# Reading a minibinder's interface with a TonB C-terminal domain

The surface this binder covers is a patch of mostly hydrophobic strand residues, bordered by charged side chains and loops. It belongs to a TonB C-terminal domain-containing protein from Stenotrophomonas.

Target sequence: MRTPFPALVLLGLSPWAVANAACTPEDLRGSTPVTLPAGTVISTPGEFSMLVRARADGSFDSIVPLLTSRNRSLDRAAAESIRQASLPTSCLQEHGEEIIVIFSTLPAQSGQSDGGSVQIVRIDPAAQKTTKS

Starting minibinder, 88 residues: SLLEELKREQEQKNYQVLKTIVKRLVEQFPGNPDAKRIKVDFDKAKDSIEAFKRFLRKNLDVMARIWREDSNDEFADYATKKYKKFMQ

Co-folded model of the target and the binder:
């Protein structure tokens, strides 16, 4: 006799394990660092985002700026950093085919010669509101 | 029929994506008077697909102009294409 409660946990895994399987920037395979365009200086921290449409294999069929950085060259550099990237199918099952990749801008430290940096900080579904009401 | 159920599911997904698109516009341009007006209209329309279709019909051109004035023609084109599919 296994356990009387495991019939309620037919999933074999706890709900917490499923809740912890979030789609994260570390799941994005094949991205490259964002190369700041020549002359770009990030003076304040901020966020911007790309809306991507994923194929069934997780590769990206389109990438468009959603919330822009207000710098087209930076937006294109960010899009280029993920152009050949992909997400695992578990992310697509959880988020759907339209996904938002969120980038954070980080200013250069005082006295540094680079113009700052950009990193991917979050991956969100475009079709949101999984819970009702 | 199964085909009509799949079409309805696709319509629901497109509806949710388009609502996200409107939310992002309102968030990106909080000081823009057109975006503020769009937010008011959106809040009234966001809970009904039929009301939201009327909202989009009224406001899509203004939203596309806001994106184009921010030099985001690619997204304006994407949103217009998504709108056309949703209104079919």
């Amino acid at each position: 006799m296994r356990t009387p409660f495991p019939a309620l946990v037919l999933l074999g895994l706890s709900p917490w394990a499923v809740a912890n399987a979030a789609c994260t920037p570390e799941d994005l395979r094949g991205s490259t660092p964002v190369t700041l365009p020549a002359g770009t200086v990030i003076s304040t921290p901020g966020e911007f985002s790309m809306l991507v449409r994923a194929r069934a294999d997780g590769s990206f069929d389109s990438i468009v700026p959603l919330l822009t950085s207000r710098n087209r060259s930076l937006d294109r550099a960010a899009a280029e950093s993920i152009r050949q990237a992909s997400l695992p199918t578990s992310c697509l099952q959880e988020h759907g085919e339209e996904i938002i990749v969120i980038f954070s801008t980080l200013p250069a430290q005082s006295g540094q010669s680079d113009g700052g940096s950009v990193q991917i900080v979050r991956i969100d579904p475009a079709a949101q509101k999984t819970t009702k009401s | 029929s199964l085909l009509e159920e799949l079409k309805r599911e696709q319509e629901q997904k497109n509806y949710q994506v388009l609502k996200t698109i409107v939310k992002r516009l309102v968030e990106q341009f909080p000081g823009n008077p057109d975006a503020k007006r769009i937010k008011v209209d959106f809040d009234k329309a966001k809970d009904s697909i039929e009301a939201f279709k009327r909202f989009l019909r009224k406001n899509l051109d203004v939203m596309a102009r806001i994106w184009r004035e921010d030099s985001n023609d690619e997204f304006a084109d994407y949103a217009t294409k998504k709108y056309k599919k949703f209104m079919q």

The binder faces the patch with helix 1, helix 4 and the loop leading into helix 4. All structures and binding changes here come from computational prediction, not measurement. Target residues are always labelled as such, and all others are the binder's.

## Q28I

Problem: Gain, loss or no change from Q28I in helix 1?

Solution: A predicted loss against the starting design. Q28 rests against target L67 and hydrogen-bonds to target T68. Isoleucine's side chain cannot form that bond, which may be why the variant has no reliable placement.

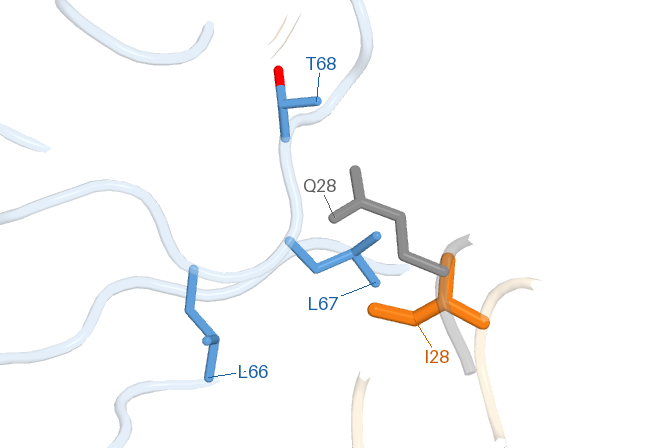
Q28I near target L66, L67 and T68, with the old side chain gray, the new one orange and target residues blue. Dashes in these pictures mark polar contacts in a single prediction; a bond that most other predictions lack is treated as absent in the text.

## R24G

Problem: Would R24G in helix 1 disrupt binding to the target?

Solution: No, it enhances predicted binding. Arginine lies against target L66, whereas glycine only grazes target L67, and F75 gains contact with target L51. Removing the long side chain may let the hydrophobic surfaces settle together. R24G is carried forward.

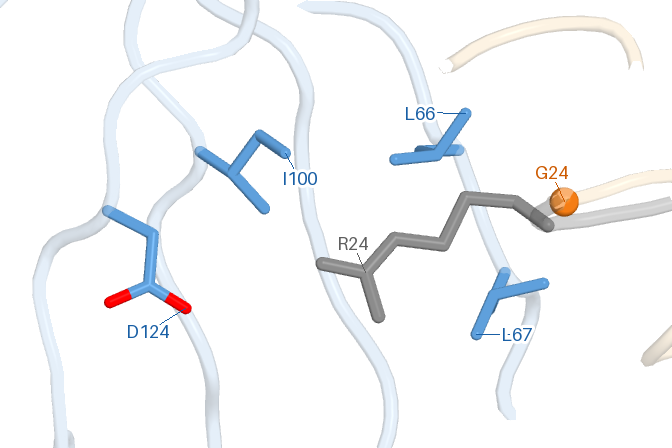
R24G beside target L66, L67 and I100.

## T20N

Problem: Characterise the binding outcome of T20N in helix 1.

Solution: Predicted binding is severely impaired. Both residues hydrogen-bond to the backbone of target A126, but Q28 loses its bond to target T68, N72 its bond to target P65, and F75 its contact with target L51. Asparagine may hold the local bond at the expense of the wider fit.

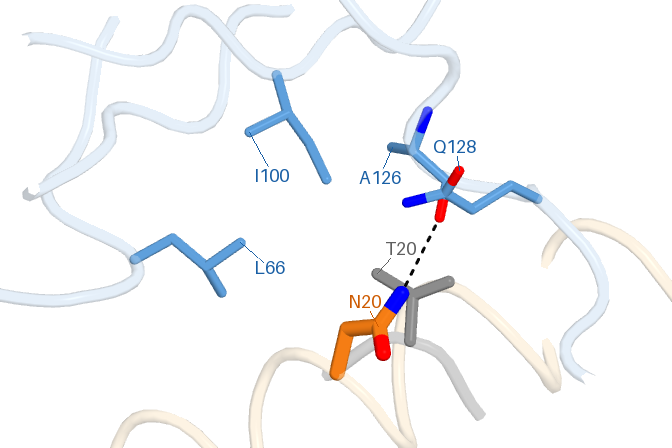
T20N among target L66, I100, A126 and Q128.

## D70E and Y78W

Problem: Gain, loss or no change from D70E in helix 3 with Y78W in helix 4?

Solution: A large predicted loss. Beforehand, D70 forms a salt bridge with target R70, while Y78 covers target L51 and V64 and hydrogen-bonds to target E98. The variant cannot be placed with confidence. Both replacements are larger, and either could be responsible.

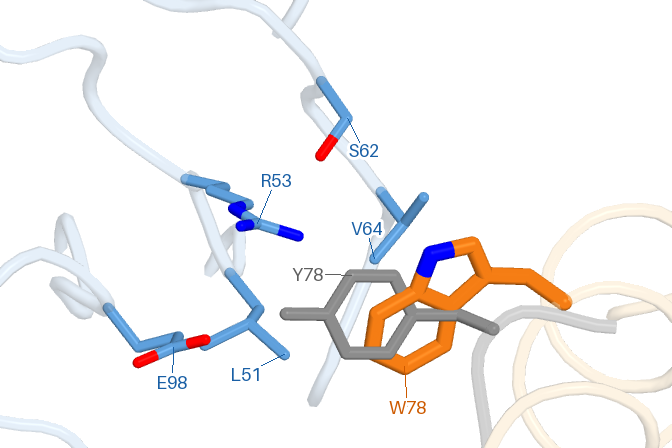
Y78W with target L51, R53, V64 and E98.

## A45V

Problem: Would A45V in helix 2 disrupt binding?

Solution: Yes, modelled binding is disrupted. Neither residue makes steady contact with the target, yet N72 loses its bond to target P65 and F75 leaves target L51. No direct contact explains this.

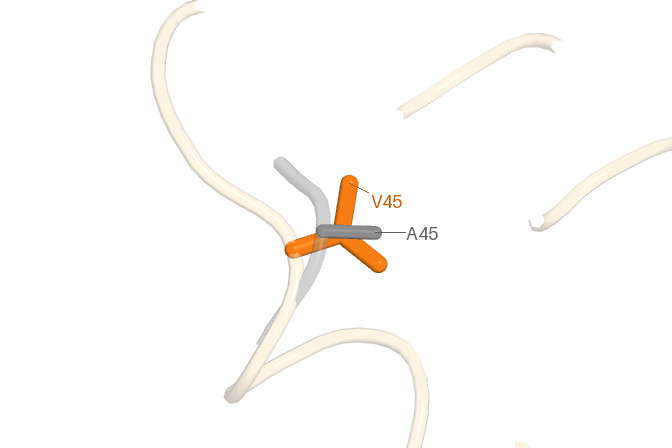
A45V, with the old binder laid onto the new pose and no target residue close enough to draw.

## Q28R

Problem: Characterise the binding outcome of Q28R in helix 1.

Solution: Predicted binding is essentially unchanged. Arginine keeps the contact with target L67 and the hydrogen bonding to target T68, but brings positive charge close to target R70. Retaining the polar contact may be what separates it from isoleucine. Q28 stays.

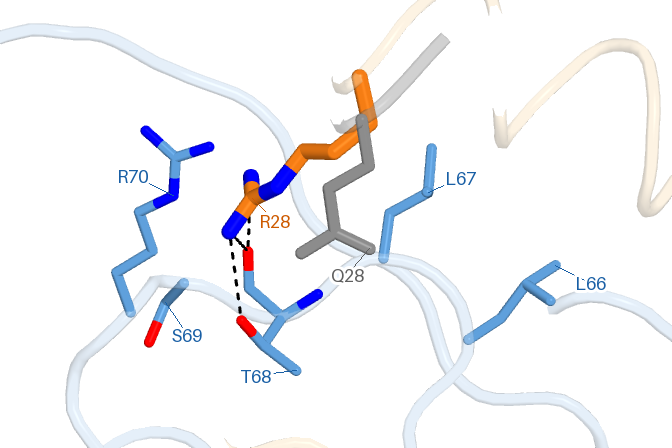
Q28R beside target L67, T68 and R70.

## S71G

Problem: Gain, loss or no change from S71G in the loop before helix 4?

Solution: A large predicted gain. Serine sits against target R72, which glycine scarcely touches. E27 now meets target L67 and E74 meets target V64, although V17 leaves target E98. Glycine's backbone freedom may help the helices seat themselves. S71G joins R24G in the best design so far.

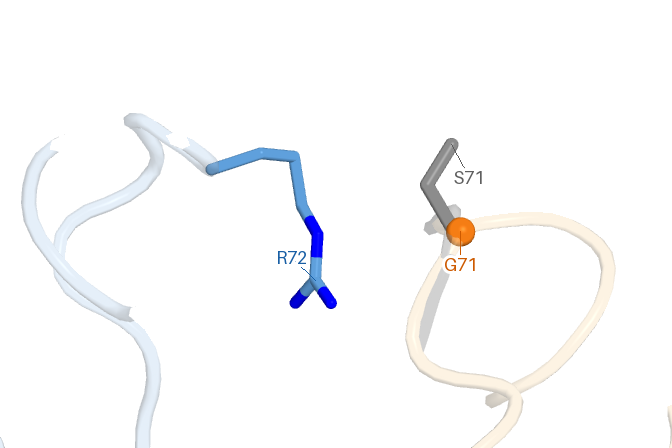
S71G next to target R72.

## E74F and F75Y

Problem: Would E74F with F75Y, both in helix 4, disrupt binding?

Solution: Yes, predicted binding is badly disrupted. E74 touches target V64 and pairs with target R72, while F75 contacts target L51, V64 and L66. With the edits, no dependable pose emerges. Losing the salt bridge or adding a hydroxyl among hydrophobic residues could each hurt.

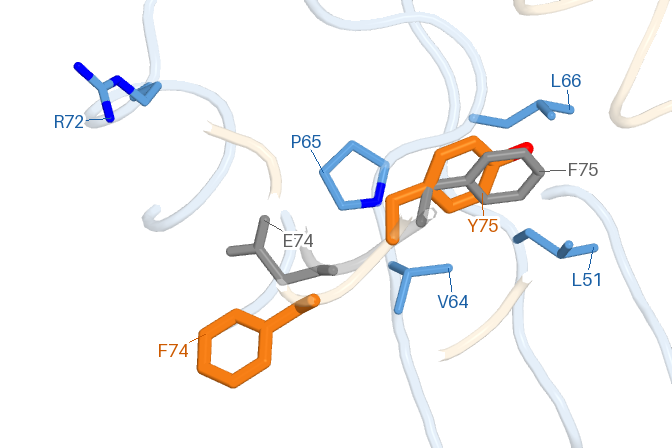
E74F and F75Y with target L51, V64, L66 and R72.

## T20N with G71 in place

Problem: Characterise the binding outcome of T20N now that the binder carries S71G.

Solution: Modelled binding is again severely impaired. Asparagine keeps threonine's backbone bond to target A126 and adds one to target Q128, but E27 leaves target L67 and F75 leaves target L51. An extra hydrogen bond apparently cannot make up for poorer packing.

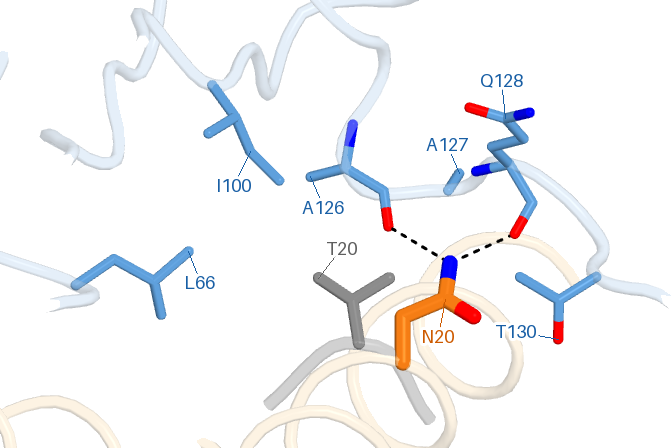
T20N near target A126, A127 and Q128.

## E74S

Problem: Gain, loss or no change from E74S in helix 4?

Solution: A large predicted loss. Short, neutral serine gives up the salt bridge to target R72 and only brushes target V64. The binder shifts, and Q28 loses its hydrogen bonds to target T68, suggesting that E74 helps position the whole interface.

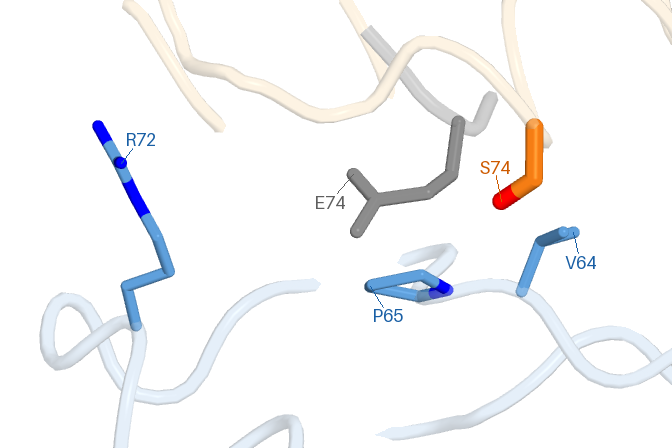
E74S with target V64, P65 and R72.

## E27Y

Problem: Would E27Y in helix 1 disrupt binding?

Solution: Yes, predicted binding falls sharply. Glutamate and tyrosine both lie against target L67, so the contacts leave this result unexplained.

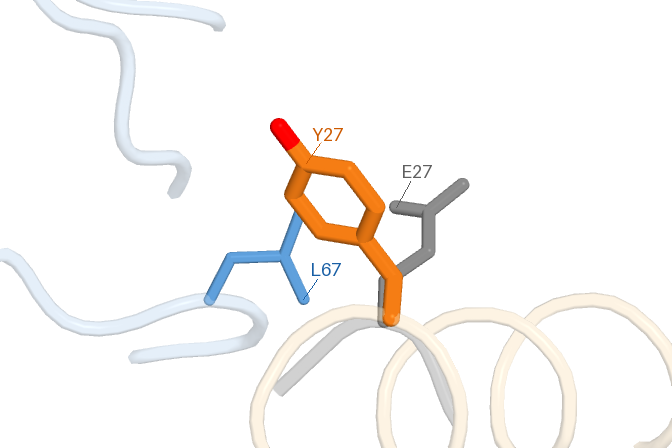
E27Y beside target L67.

## Y78R

Problem: Characterise the binding outcome of Y78R in helix 4.

Solution: Computed binding is greatly impaired. Tyrosine offers a ring to target L51 and V64 and a hydroxyl to target E98, whereas the arginine variant has no trustworthy placement. Arginine could in principle pair with the glutamate, but probably suits the hydrophobic residues poorly.

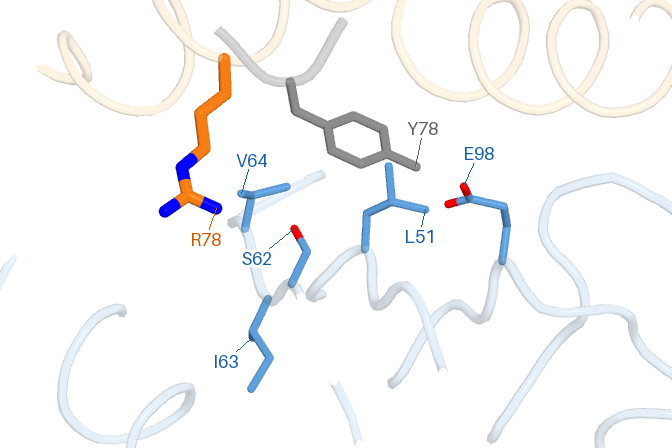
Y78R among target L51, V64 and E98.

## F29Q

Problem: Gain, loss or no change from F29Q in the loop after helix 1?

Solution: A large predicted loss. F29 only grazes target R70, and glutamine makes no lasting contact. Nearby, E27 leaves target L67 and Q28 loses a bond to target T68. The ring may support these neighbours from within the binder.

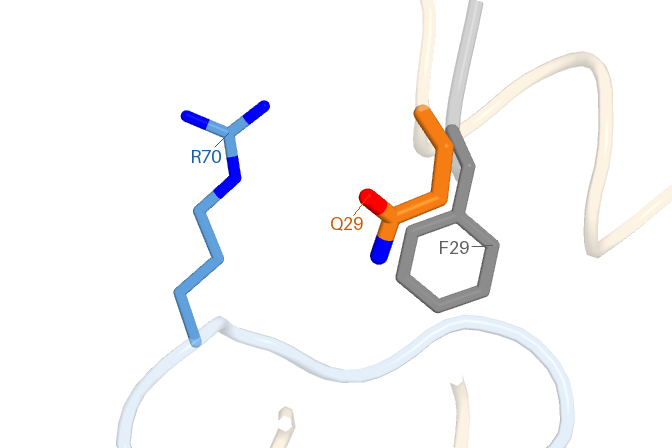
F29Q near target R70.

## F75L and K81E

Problem: Would F75L with K81E, both in helix 4, disrupt binding?

Solution: No, the pair enhances predicted binding. Of phenylalanine's contacts with target L51, V64 and L66, leucine keeps only the last, but I21 now reaches target L51 and V17 regains target E98. Position 81 makes no steady contact either way. A smaller hydrophobic residue may make room for helix 1, though neither edit can be credited alone. Both are carried forward.

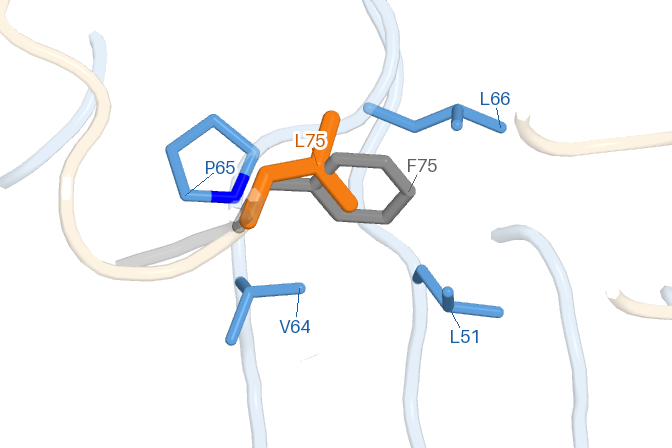
F75L with target L51, V64 and L66.

## E27I and K82R

Problem: Characterise the binding outcome of E27I in helix 1 with K82R in helix 4.

Solution: Predicted binding is about the same. Isoleucine rests on target L67, which glutamate now only brushes. Arginine keeps lysine's salt bridge to target E98 but approaches the like charge of target R53. These effects may cancel, and neither edit is kept.

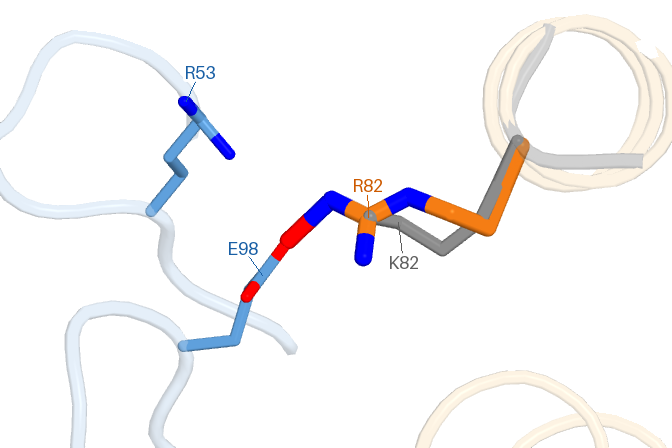
K82R with target R53 and E98.

## Q28E

Problem: Gain, loss or no change from Q28E in helix 1?

Solution: No real change is predicted. Glutamate preserves glutamine's packing and its hydrogen bonds to target T68, and both it and D70 form salt bridges with target R70. The cost of drawing charges out of water may offset those additions. Q28 stays.

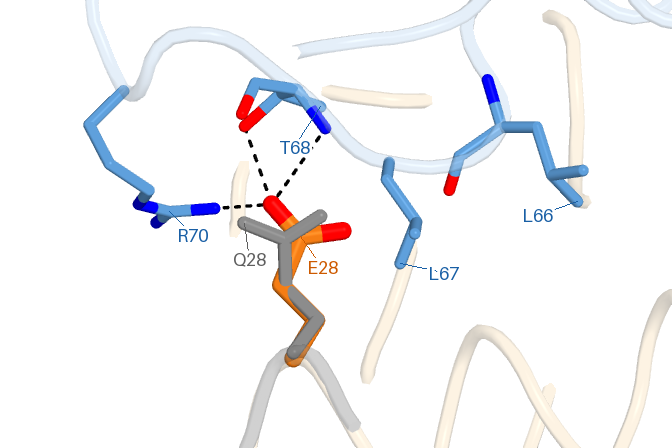
Q28E beside target L67, T68 and R70.

## G24N and N72D

Problem: Would G24N in helix 1 with N72D in the loop before helix 4 disrupt binding?

Solution: Yes, modelled binding is heavily disrupted. Where glycine grazes target L67, N24 hydrogen-bonds to the backbone of target L66. D72 loses asparagine's bond to the backbone of target P65, and the binder adopts a different pose. Aspartate's side chain cannot donate that bond, but added bulk at position 24 could also be responsible.

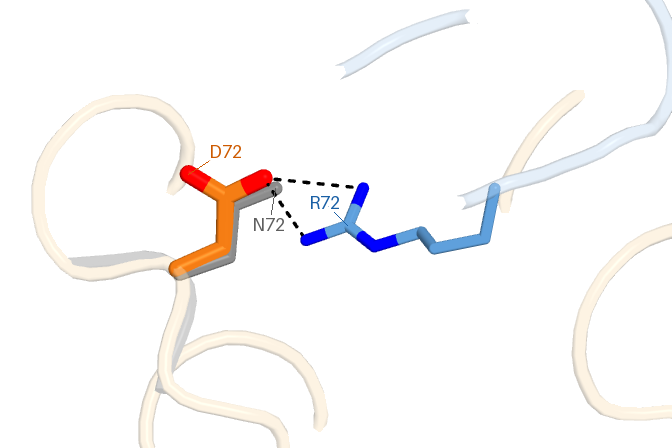
N72D near target R72, with the old binder laid onto the new pose.

## Q28D

Problem: Characterise the binding outcome of Q28D in helix 1.

Solution: Predicted binding is roughly unchanged. The shorter aspartate still touches target L67 and bonds to the backbone of target T68. It loses the bond to that threonine's side chain and gains a salt bridge with target R70, perhaps an even trade. The best design so far keeps Q28.

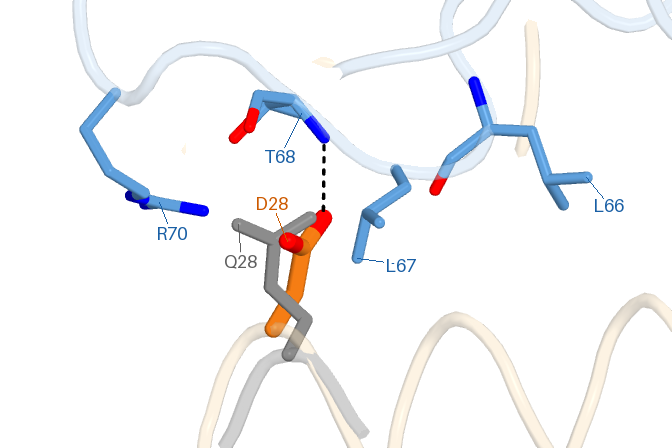
Q28D beside target L67, T68 and R70.

## The final design

The overall best carries R24G, S71G, F75L and K81E. Its predicted binding is far better than the starting design's, and its interface is confidently modelled.

Final sequence: SLLEELKREQEQKNYQVLKTIVKGLVEQFPGNPDAKRIKVDFDKAKDSIEAFKRFLRKNLDVMARIWREDGNDELADYATEKYKKFMQ

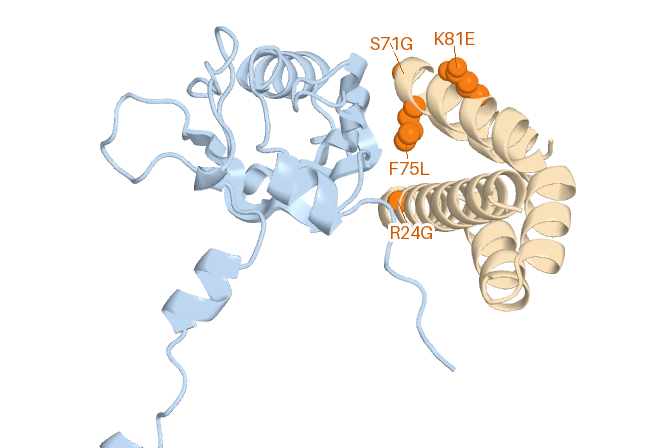
The final complex, with the target pale blue, the binder pale orange and side chains that differ from the start as orange spheres.

## What this target wants

The predictions favor hydrophobic cover for target L51, V64 and L66, supplied by I21, L75 and Y78. Tyrosine also reaches target E98, as does the positive charge of K82. Glutamate at position 74 suits target V64 and R72.

Around this patch, they favor T20 and N72 for hydrogen bonds to the target backbone, and a polar residue at position 28, whatever its charge, to bond with target T68. Glycine is preferred at positions 24 and 71, and F29 and A45 are worth keeping despite little or no direct contact.

The predictions argue against asparagine at position 20, tyrosine at 27, isoleucine at 28, serine at 74 and arginine at 78. An added hydrogen bond or salt bridge does not by itself improve predicted binding, so judge each edit by how the whole interface fits afterwards.